# Minibinder design against a Rhodobacterales NUDIX domain-containing protein

The target is a NUDIX domain-containing protein from Rhodobacterales.

Target sequence: MKAVEKAVAAVVRPVGADLELLLFRHPLAGVQLPKGMVEPGETCTAAALRELHEEPGLHLSVKPQPIGVWNRYIPHRPGKGRVAQKHIWHIFALEVNNPLPNHWHHRAEGSPAEDGLIFEFFWRPLGPRLHKEVQSLFAPSVKKILYHYHQEANLAGP

Starting minibinder: NDEDEEEEEEDRRELKELQRMFFRILRNGMDPDALKALAAKYKRLKSRMERRGEADDEQVELAEQVIENLLKLIQQQQ

Predicted complex (target, then binder):
């Protein structure tokens, strides 16, 4: 089984007593988090920082904090050439206190398939249903982020 | 080898063509029949990439994400 490591960057900022998460809209694929493959010889922490430079164009001095891991299994399918794979998504929180724009656009870099696309960056409150506002592939990562910050309301049941 | 490189290049060209079609549809009022036809093209491309065995995992993921977004847009137009 092939293992693939990815780093997800959860940039979080305070807004009064609440927290907001940085998201972006891919013009074709919908709402996502910054994410990329961990390259050979690169740490997961370094990959998270690199993706923040490439996608949103952010240069942050905050140290990424590991907050969770999500494993995605892609099975081998007869008649398709892909081998079975395990994708390991390392989720890092970057808690920022310096002013950042409330909204901006950035031209995608680092991927030939997405070269020239314009990503729209914006913030959303870390509410208990935020995972429903993102493209479904990112919902598990958002749930881990919510758990980290809020201990999810569903887990506080009777 | 040369066949693998040609197939990868063809896939990249088709992804760019489908991207241009998507933007045209968005500018022209998101006709549901046009969105459905585009979704079908993305599905065929995804299957072709998966058959190569050396498919770029990020390109396959992108195709999956775009298909999901197209289906949502189709639902919203109905």
């Amino acid at each position: 089984m092939k293992a693939v490591e990815k780093a997800v960057a959860a940039v979080v900022r305070p807004v009064g007593a609440d927290l907001e998460l940085l998201l972006f809209r891919h013009p074709l694929a919908g709402v996502q988090l910054p994410k990329g493959m961990v390259e050979p010889g690169e740490t997961c922490t370094a990959a998270a920082l690199r993706e923040l430079h490439e996608e949103p164009g952010l240069h942050l001095s905050v140290k990424p904090q590991p907050i969770g891991v999500w494993n995605r299994y892609i099975p081998h399918r007869p008649g398709k050439g892909r081998v079975a794979q395990k994708h390991i998504w390392h989720i890092f929180a970057l808690e920022v206190n310096n002013p950042l724009p409330n909204h901006w656009h950035h031209r995608a870099e680092g991927s030939p398939a997405e070269d020239g696309l314009i990503f729209e960056f914006f913030w959303r409150p870390l509410g208990p249903r935020l995972h429903k506002e993102v493209q479904s592939l990112f919902a598990p990562s958002v749930k881990k982020i919510l758990y980290h910050y809020h201990q999810e309301a569903n887990l506080a049941g009777p | 080898n040369d066949e693998d490189e040609e197939e990868e290049e063809e896939d990249r060209r088709e992804l760019k063509e489908l991207q241009r079609m998507f933007f045209r549809i968005l500018r022209n009022g998101m006709d549901p029949d046009a969105l459905k036809a585009l979704a079908a093209k993305y599905k065929r491309l995804k299957s072709r990439m998966e058959r190569r065995g050396e498919a770029d995992d990020e390109q396959v993921e992108l195709a999956e994400q775009v298909i999901e977004n197209l289906l949502k847009l189709i639902q919203q137009q109905q």

All structures and binding outcomes here come from computation, not from experiment.

## Helix 3 and its neighbours

The first candidate makes three helix 3 edits, D57A, Q65M and V66I, and ranks far worse than the start, which remains the working design. Alanine removes the carboxylate that forms salt bridges with target Lys2 and Arg82. Methionine replaces an amide hydrogen-bonded to target Gln32, and isoleucine adds bulk beside target Leu28 and Ala29. The complex cannot be modelled reliably, so the new contacts are unknown.

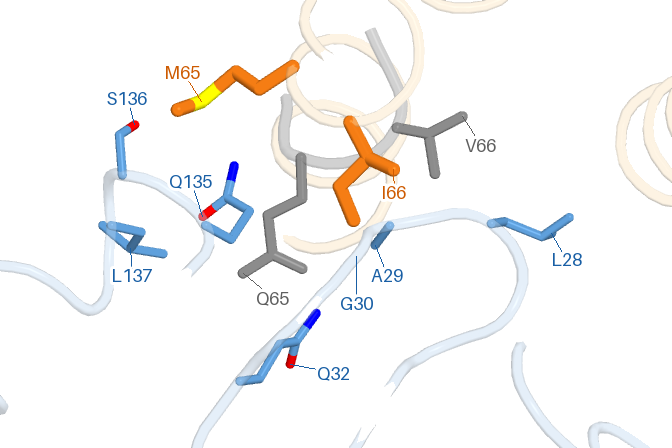
V66I and Q65M overlaid on the earlier pose near target Leu28, Ala29 and Gln32, with old side chains gray, new ones orange and target residues blue. In every panel, a dashed line is a polar contact in that particular model; the text follows the consensus of the predictions, so the two can differ.

Combining Q19L, S47Y and V60S, one edit per helix, is expected to reduce affinity sharply. Leu19 keeps the glutamine's contacts with target Leu28 and Leu117, and position 47 has no stable partner before or after. The small, polar Ser60 loses valine's packing against target Arg82, and binder Asp57 loses its salt bridges. New contacts with target Pro112, Ala113 and Glu114 apparently do not compensate.

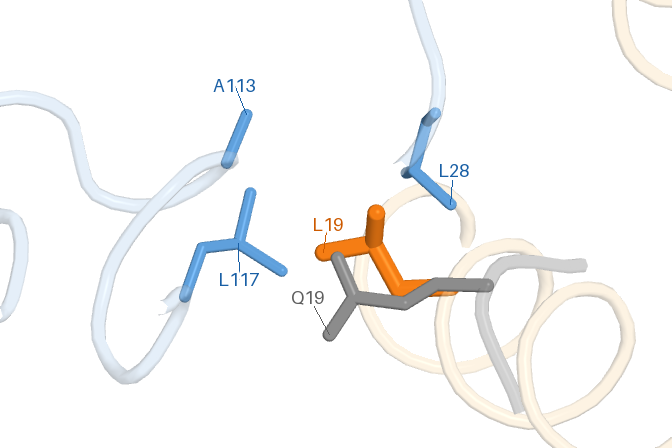
Q19L beside target Leu28, Ala113 and Leu117.

With Q19F, D57T and Q65W, the candidate ranks far worse. Large aromatic rings replace glutamines that touch target Leu28 and Gln32, while threonine removes the charge facing target Lys2 and Arg82. Crowding is plausible, but there is no dependable structure to confirm it.

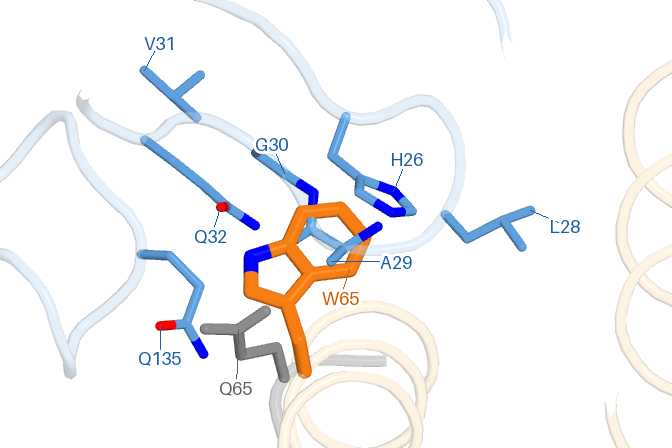
Q65W overlaid on the earlier pose near target His26, Gln32 and Gln135.

## Around target Leu28 and the flanking loops

L15R, R51Q and V66I leave the ranking about level. Ile66 rests against target Leu28 and Ala29 as valine does, suggesting room for an extra carbon. Binder position 15 stays without a steady contact, and position 51 only grazes the target loop around Lys80. The edits are not kept.

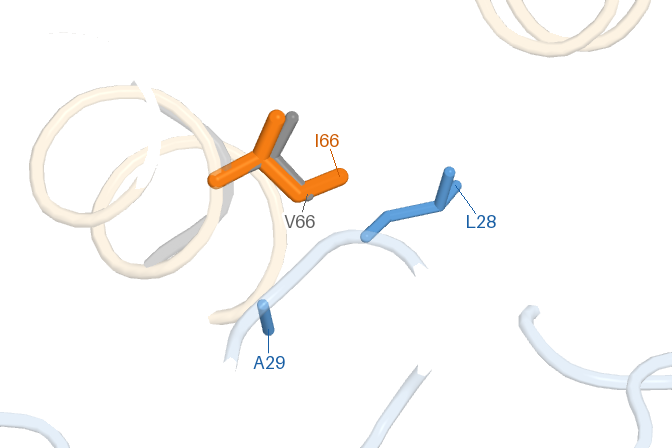
V66I beside target Leu28 and Ala29.

The set L15M, F22L and Q59S is expected to reduce affinity. Leu22 on helix 1 still meets target Leu28, Met15 has no steady partner, and Ser59 gives up a faint touch on target Ala113. Binder Val66 also loses target Ala29. Thinner hydrophobic cover of this loop may be the cost, though no edit is isolated.

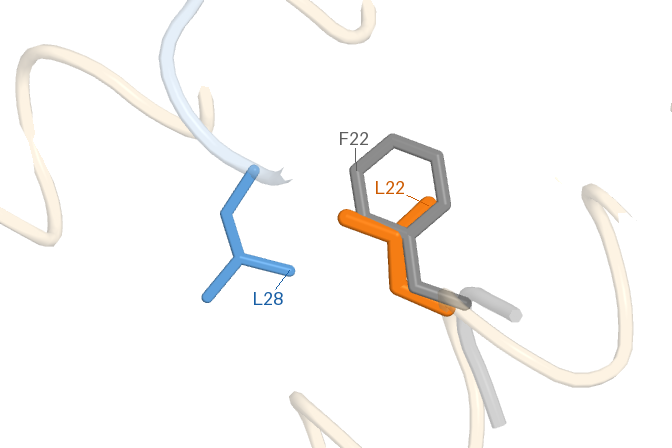
F22L beside target Leu28.

E50R, E58P and E68N together rank far worse, with no trustworthy binding geometry. Arginine puts a positive charge where Glu50 lies against target Arg82. Proline replaces a residue touching target Met37 and may distort helix 3, while asparagine shortens a side chain that hydrogen-bonds to target Gln135 and Ser136. Any of these could contribute.

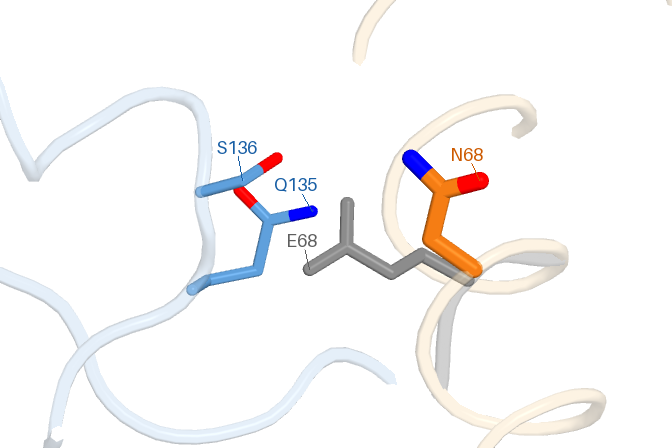
E68N overlaid on the earlier pose near target Gln135 and Ser136.

After F23M, Q59L and N69L, predicted affinity is essentially unchanged. Met23 keeps target Leu28 but loses Pro27 and Leu117, and position 59 still only brushes target Ala113. Leu69 also touches target Leu28, without asparagine's hydrogen bond to its backbone. Nonpolar contact with that leucine may be enough here. The working design is still the start.

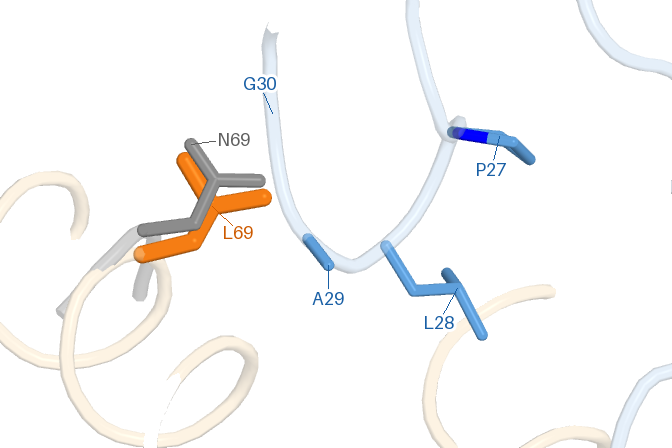
N69L beside target Pro27, Leu28, Ala29 and Gly30.

## The basic patch and the hydrophobic loop

On its own, E61V is expected to reduce affinity greatly. Glu61 on helix 3 forms salt bridges with target Lys6, Lys35 and Arg72 and lies against Leu137, whereas valine scarcely reaches the last two. The binder shifts, and its Asp57 loses its salt bridges and hydrogen bond as well. This suggests that a carboxylate in the positive cluster anchors the whole pose.

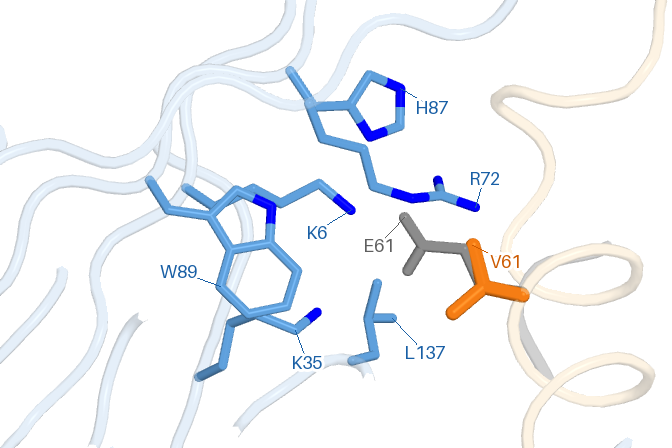
E61V among target Lys6, Lys35, Arg72 and Leu137.

E50D, on helix 2, ranks about the same and is not adopted. The shorter acid trades packing against target Arg82 for a salt bridge with target Arg77, apparently an even exchange.

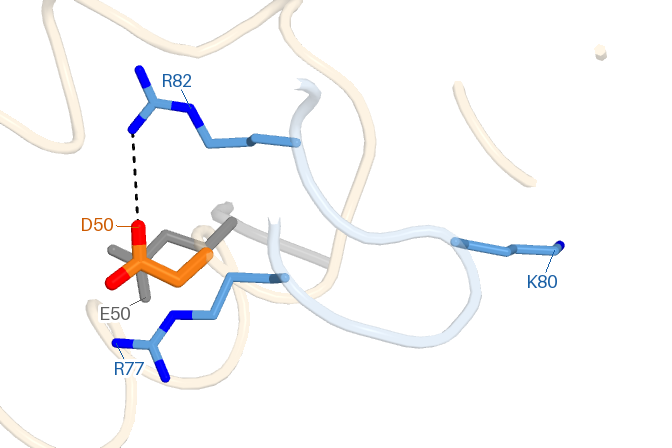
E50D near target Arg77, Lys80 and Arg82.

F23L makes little difference to predicted affinity, so Phe23 stays. Like methionine earlier, leucine retains target Leu28 while giving up Pro27 and Leu117. The ring's wider reach seems dispensable.

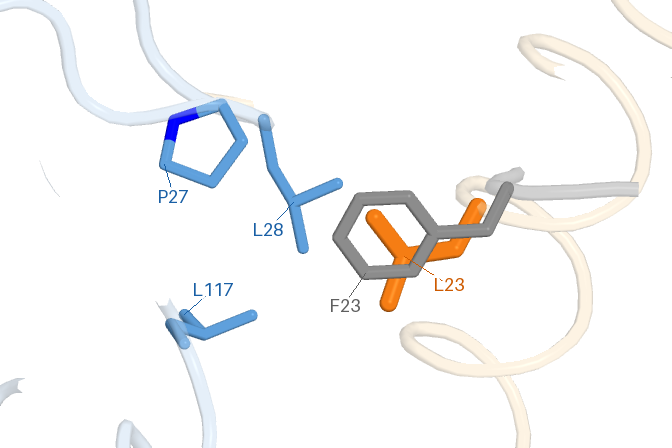
F23L beside target Pro27, Leu28 and Leu117.

A candidate carrying F23W, E61K and Q65E ranks far worse and has no reliable pose. Lysine would bring positive charge to target Lys6, Lys35 and Arg72, making it the likeliest cause given E61V. The larger ring near target Leu28 and the new acid near target Gln32 could also matter.

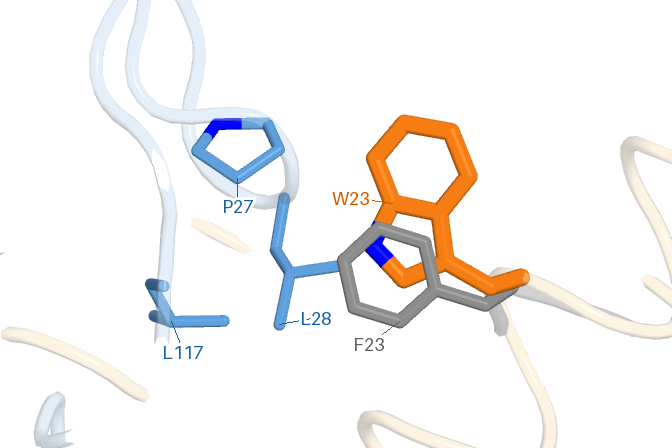
F23W overlaid on the earlier pose near target Pro27, Leu28 and Leu117.

## Helix 1 and the target's Pro112 loop

R12L is expected to enhance affinity and joins the working design. Arg12 has no lasting target contact, but leucine settles against target Pro112 and Ala113, whose nonpolar side chains probably suit it better than they suit a charge. Binder Leu15 also reaches target Ala113, and binder Gln19 hydrogen-bonds to that residue's backbone. The gain comes even though binder Asp57 loses its salt bridge to target Lys2 in this model.

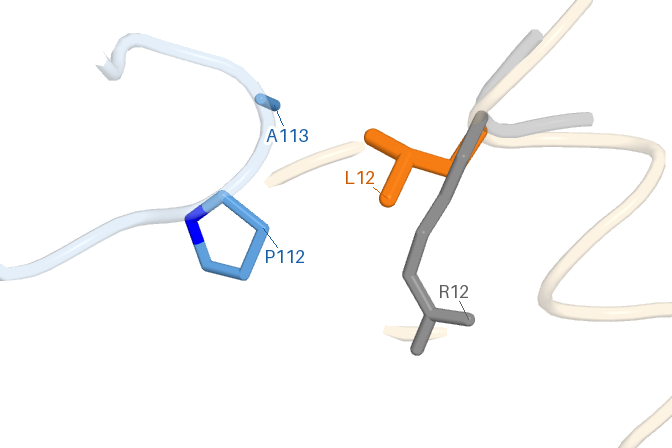
R12L beside target Pro112 and Ala113.

## The middle of helix 3

Adding F22H, E64R and V66K gives a candidate that ranks far worse than the new working design. Arginine reverses a charge paired with target Arg72, while histidine and lysine put polar groups where hydrophobic ones cover target Leu28. Repulsion and lost packing are reasonable guesses, but the binder's placement is too uncertain to tell.

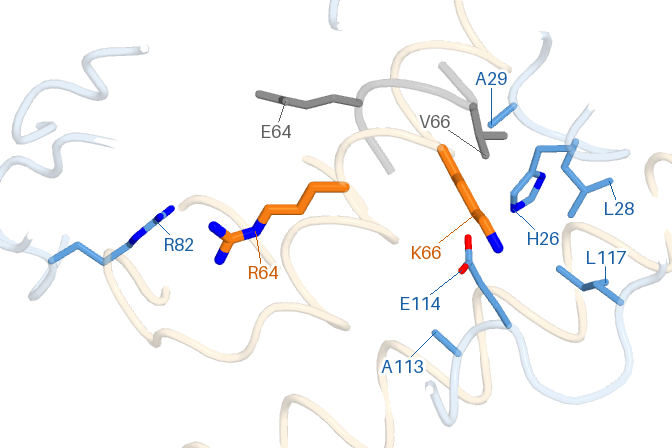
V66K and E64R overlaid on the earlier pose near target Leu28, Ala29 and Arg82.

L26K, E58D and Q65M rank better, and all three are carried forward. Asp58 keeps the contact with target Met37 and adds a salt bridge to target Lys6. Met65 gives up glutamine's hydrogen bond to target Gln32, but nestles among target Gln32, Gln135, Leu137 and Phe138, with a backbone hydrogen bond to Gln135. Lys26 on helix 1 loses only a marginal touch on target Pro27.

Better charge pairing and fuller hydrophobic packing could each explain the gain, and their shares cannot be separated. Q65M also appears in the first candidate, so that poor result probably reflects the accompanying edits or the different background.

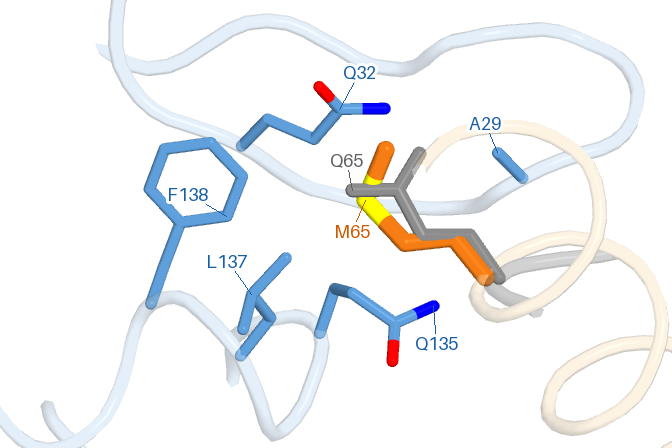
Q65M among target Gln32, Gln135, Leu137 and Phe138.

## The edge near target Arg82

With N28D, E50D and D57S, expected affinity holds steady, and the working design stays as it is. Binder position 28 has no stable contact either way. Asp50 lies against target Arg77 instead of Arg82, losing a backbone hydrogen bond. Ser57 gives up a hydrogen bond to target Gln85 and salt bridges to target Arg82 and Lys2, the latter present again in the working design.

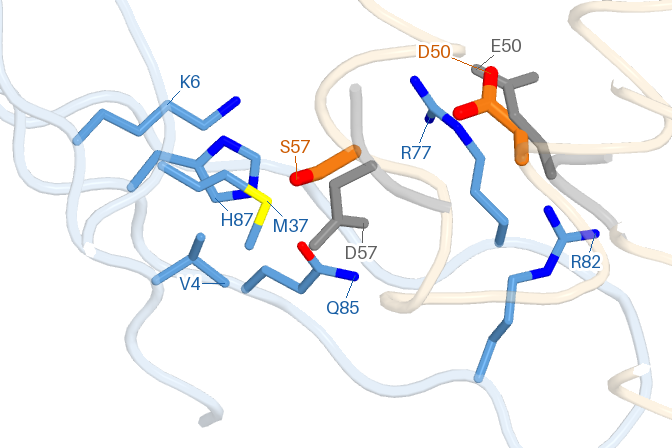
D57S and E50D near target Lys6, Arg77, Arg82 and Gln85.

D57S alone also ranks about level and is not kept. Serine holds none of the aspartate's contacts, while binder Met65 gains one with target Ala29. The salt bridges at position 57 therefore seem to contribute little in this background, unlike those of binder Glu61 in the start.

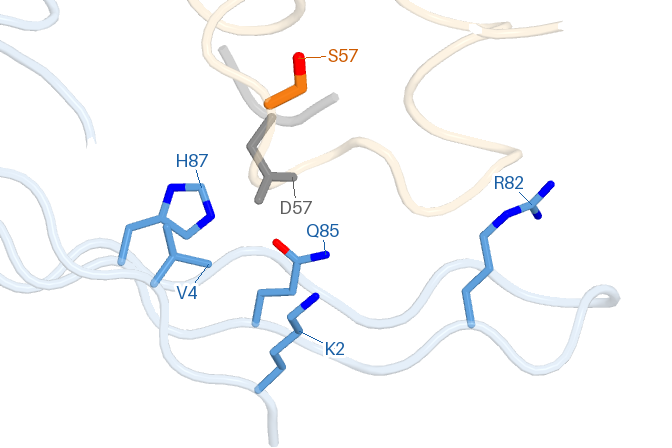
D57S near target Lys2, Arg82, Gln85 and His87.

R51Y on helix 2 brings no appreciable change in rank and is left out. Both residues hydrogen-bond to target Gly81 backbone to backbone, an interaction that needs no particular side chain.

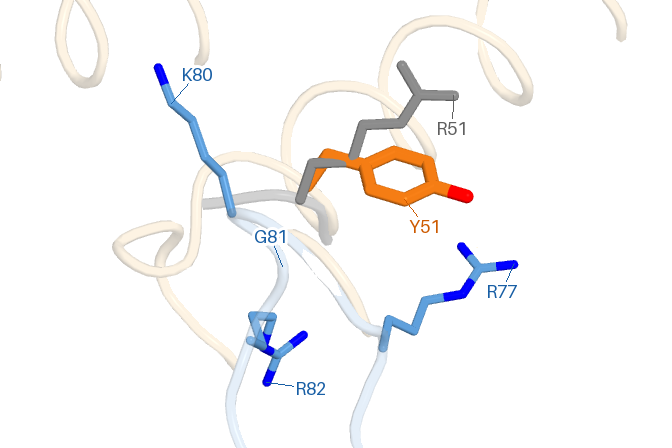
R51Y beside target Arg77, Lys80, Gly81 and Arg82.

## The whole interface

The best design carries R12L, L26K, E58D and Q65M. It ranks better than the start, and its interface is predicted with confidence.

Final sequence: NDEDEEEEEEDLRELKELQRMFFRIKRNGMDPDALKALAAKYKRLKSRMERRGEADDDQVELAEMVIENLLKLIQQQQ

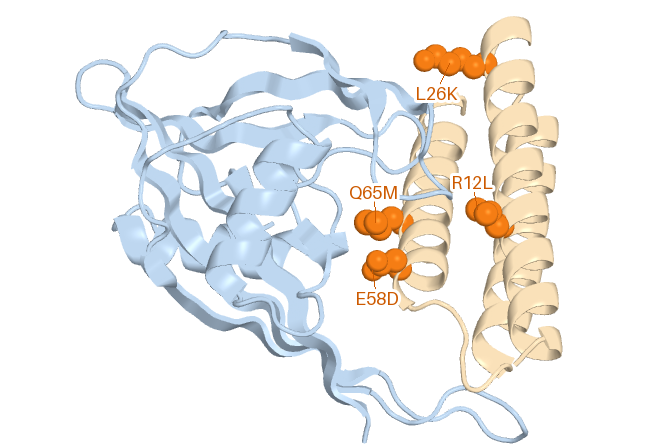
The final complex, with the target pale blue, the binder pale orange and side chains that differ from the start as orange spheres.

The predictions favor an acidic helix 3 facing target Lys6, Lys35 and Arg72. Binder Glu61 has the clearest support, with Asp58 and Glu64 pairing alongside it. They also favor nonpolar binder side chains in three places: leucine at 12 against target Pro112 and Ala113; hydrophobic residues at 22, 23 and 66 around target Leu28; and methionine at 65 beside target Leu137 and Phe138. Support for Asp58 and Met65 comes only from a combined edit.

Binder positions 23, 50, 51 and 57 tolerate leucine, aspartate, tyrosine and serine, respectively, without predicted gain. The main thing to avoid is losing the acid at 61. Less directly, the combined edits argue against positive charges facing the target's basic residues, polar replacements at 22 and 66, large aromatics at 19 and 65, and proline in helix 3.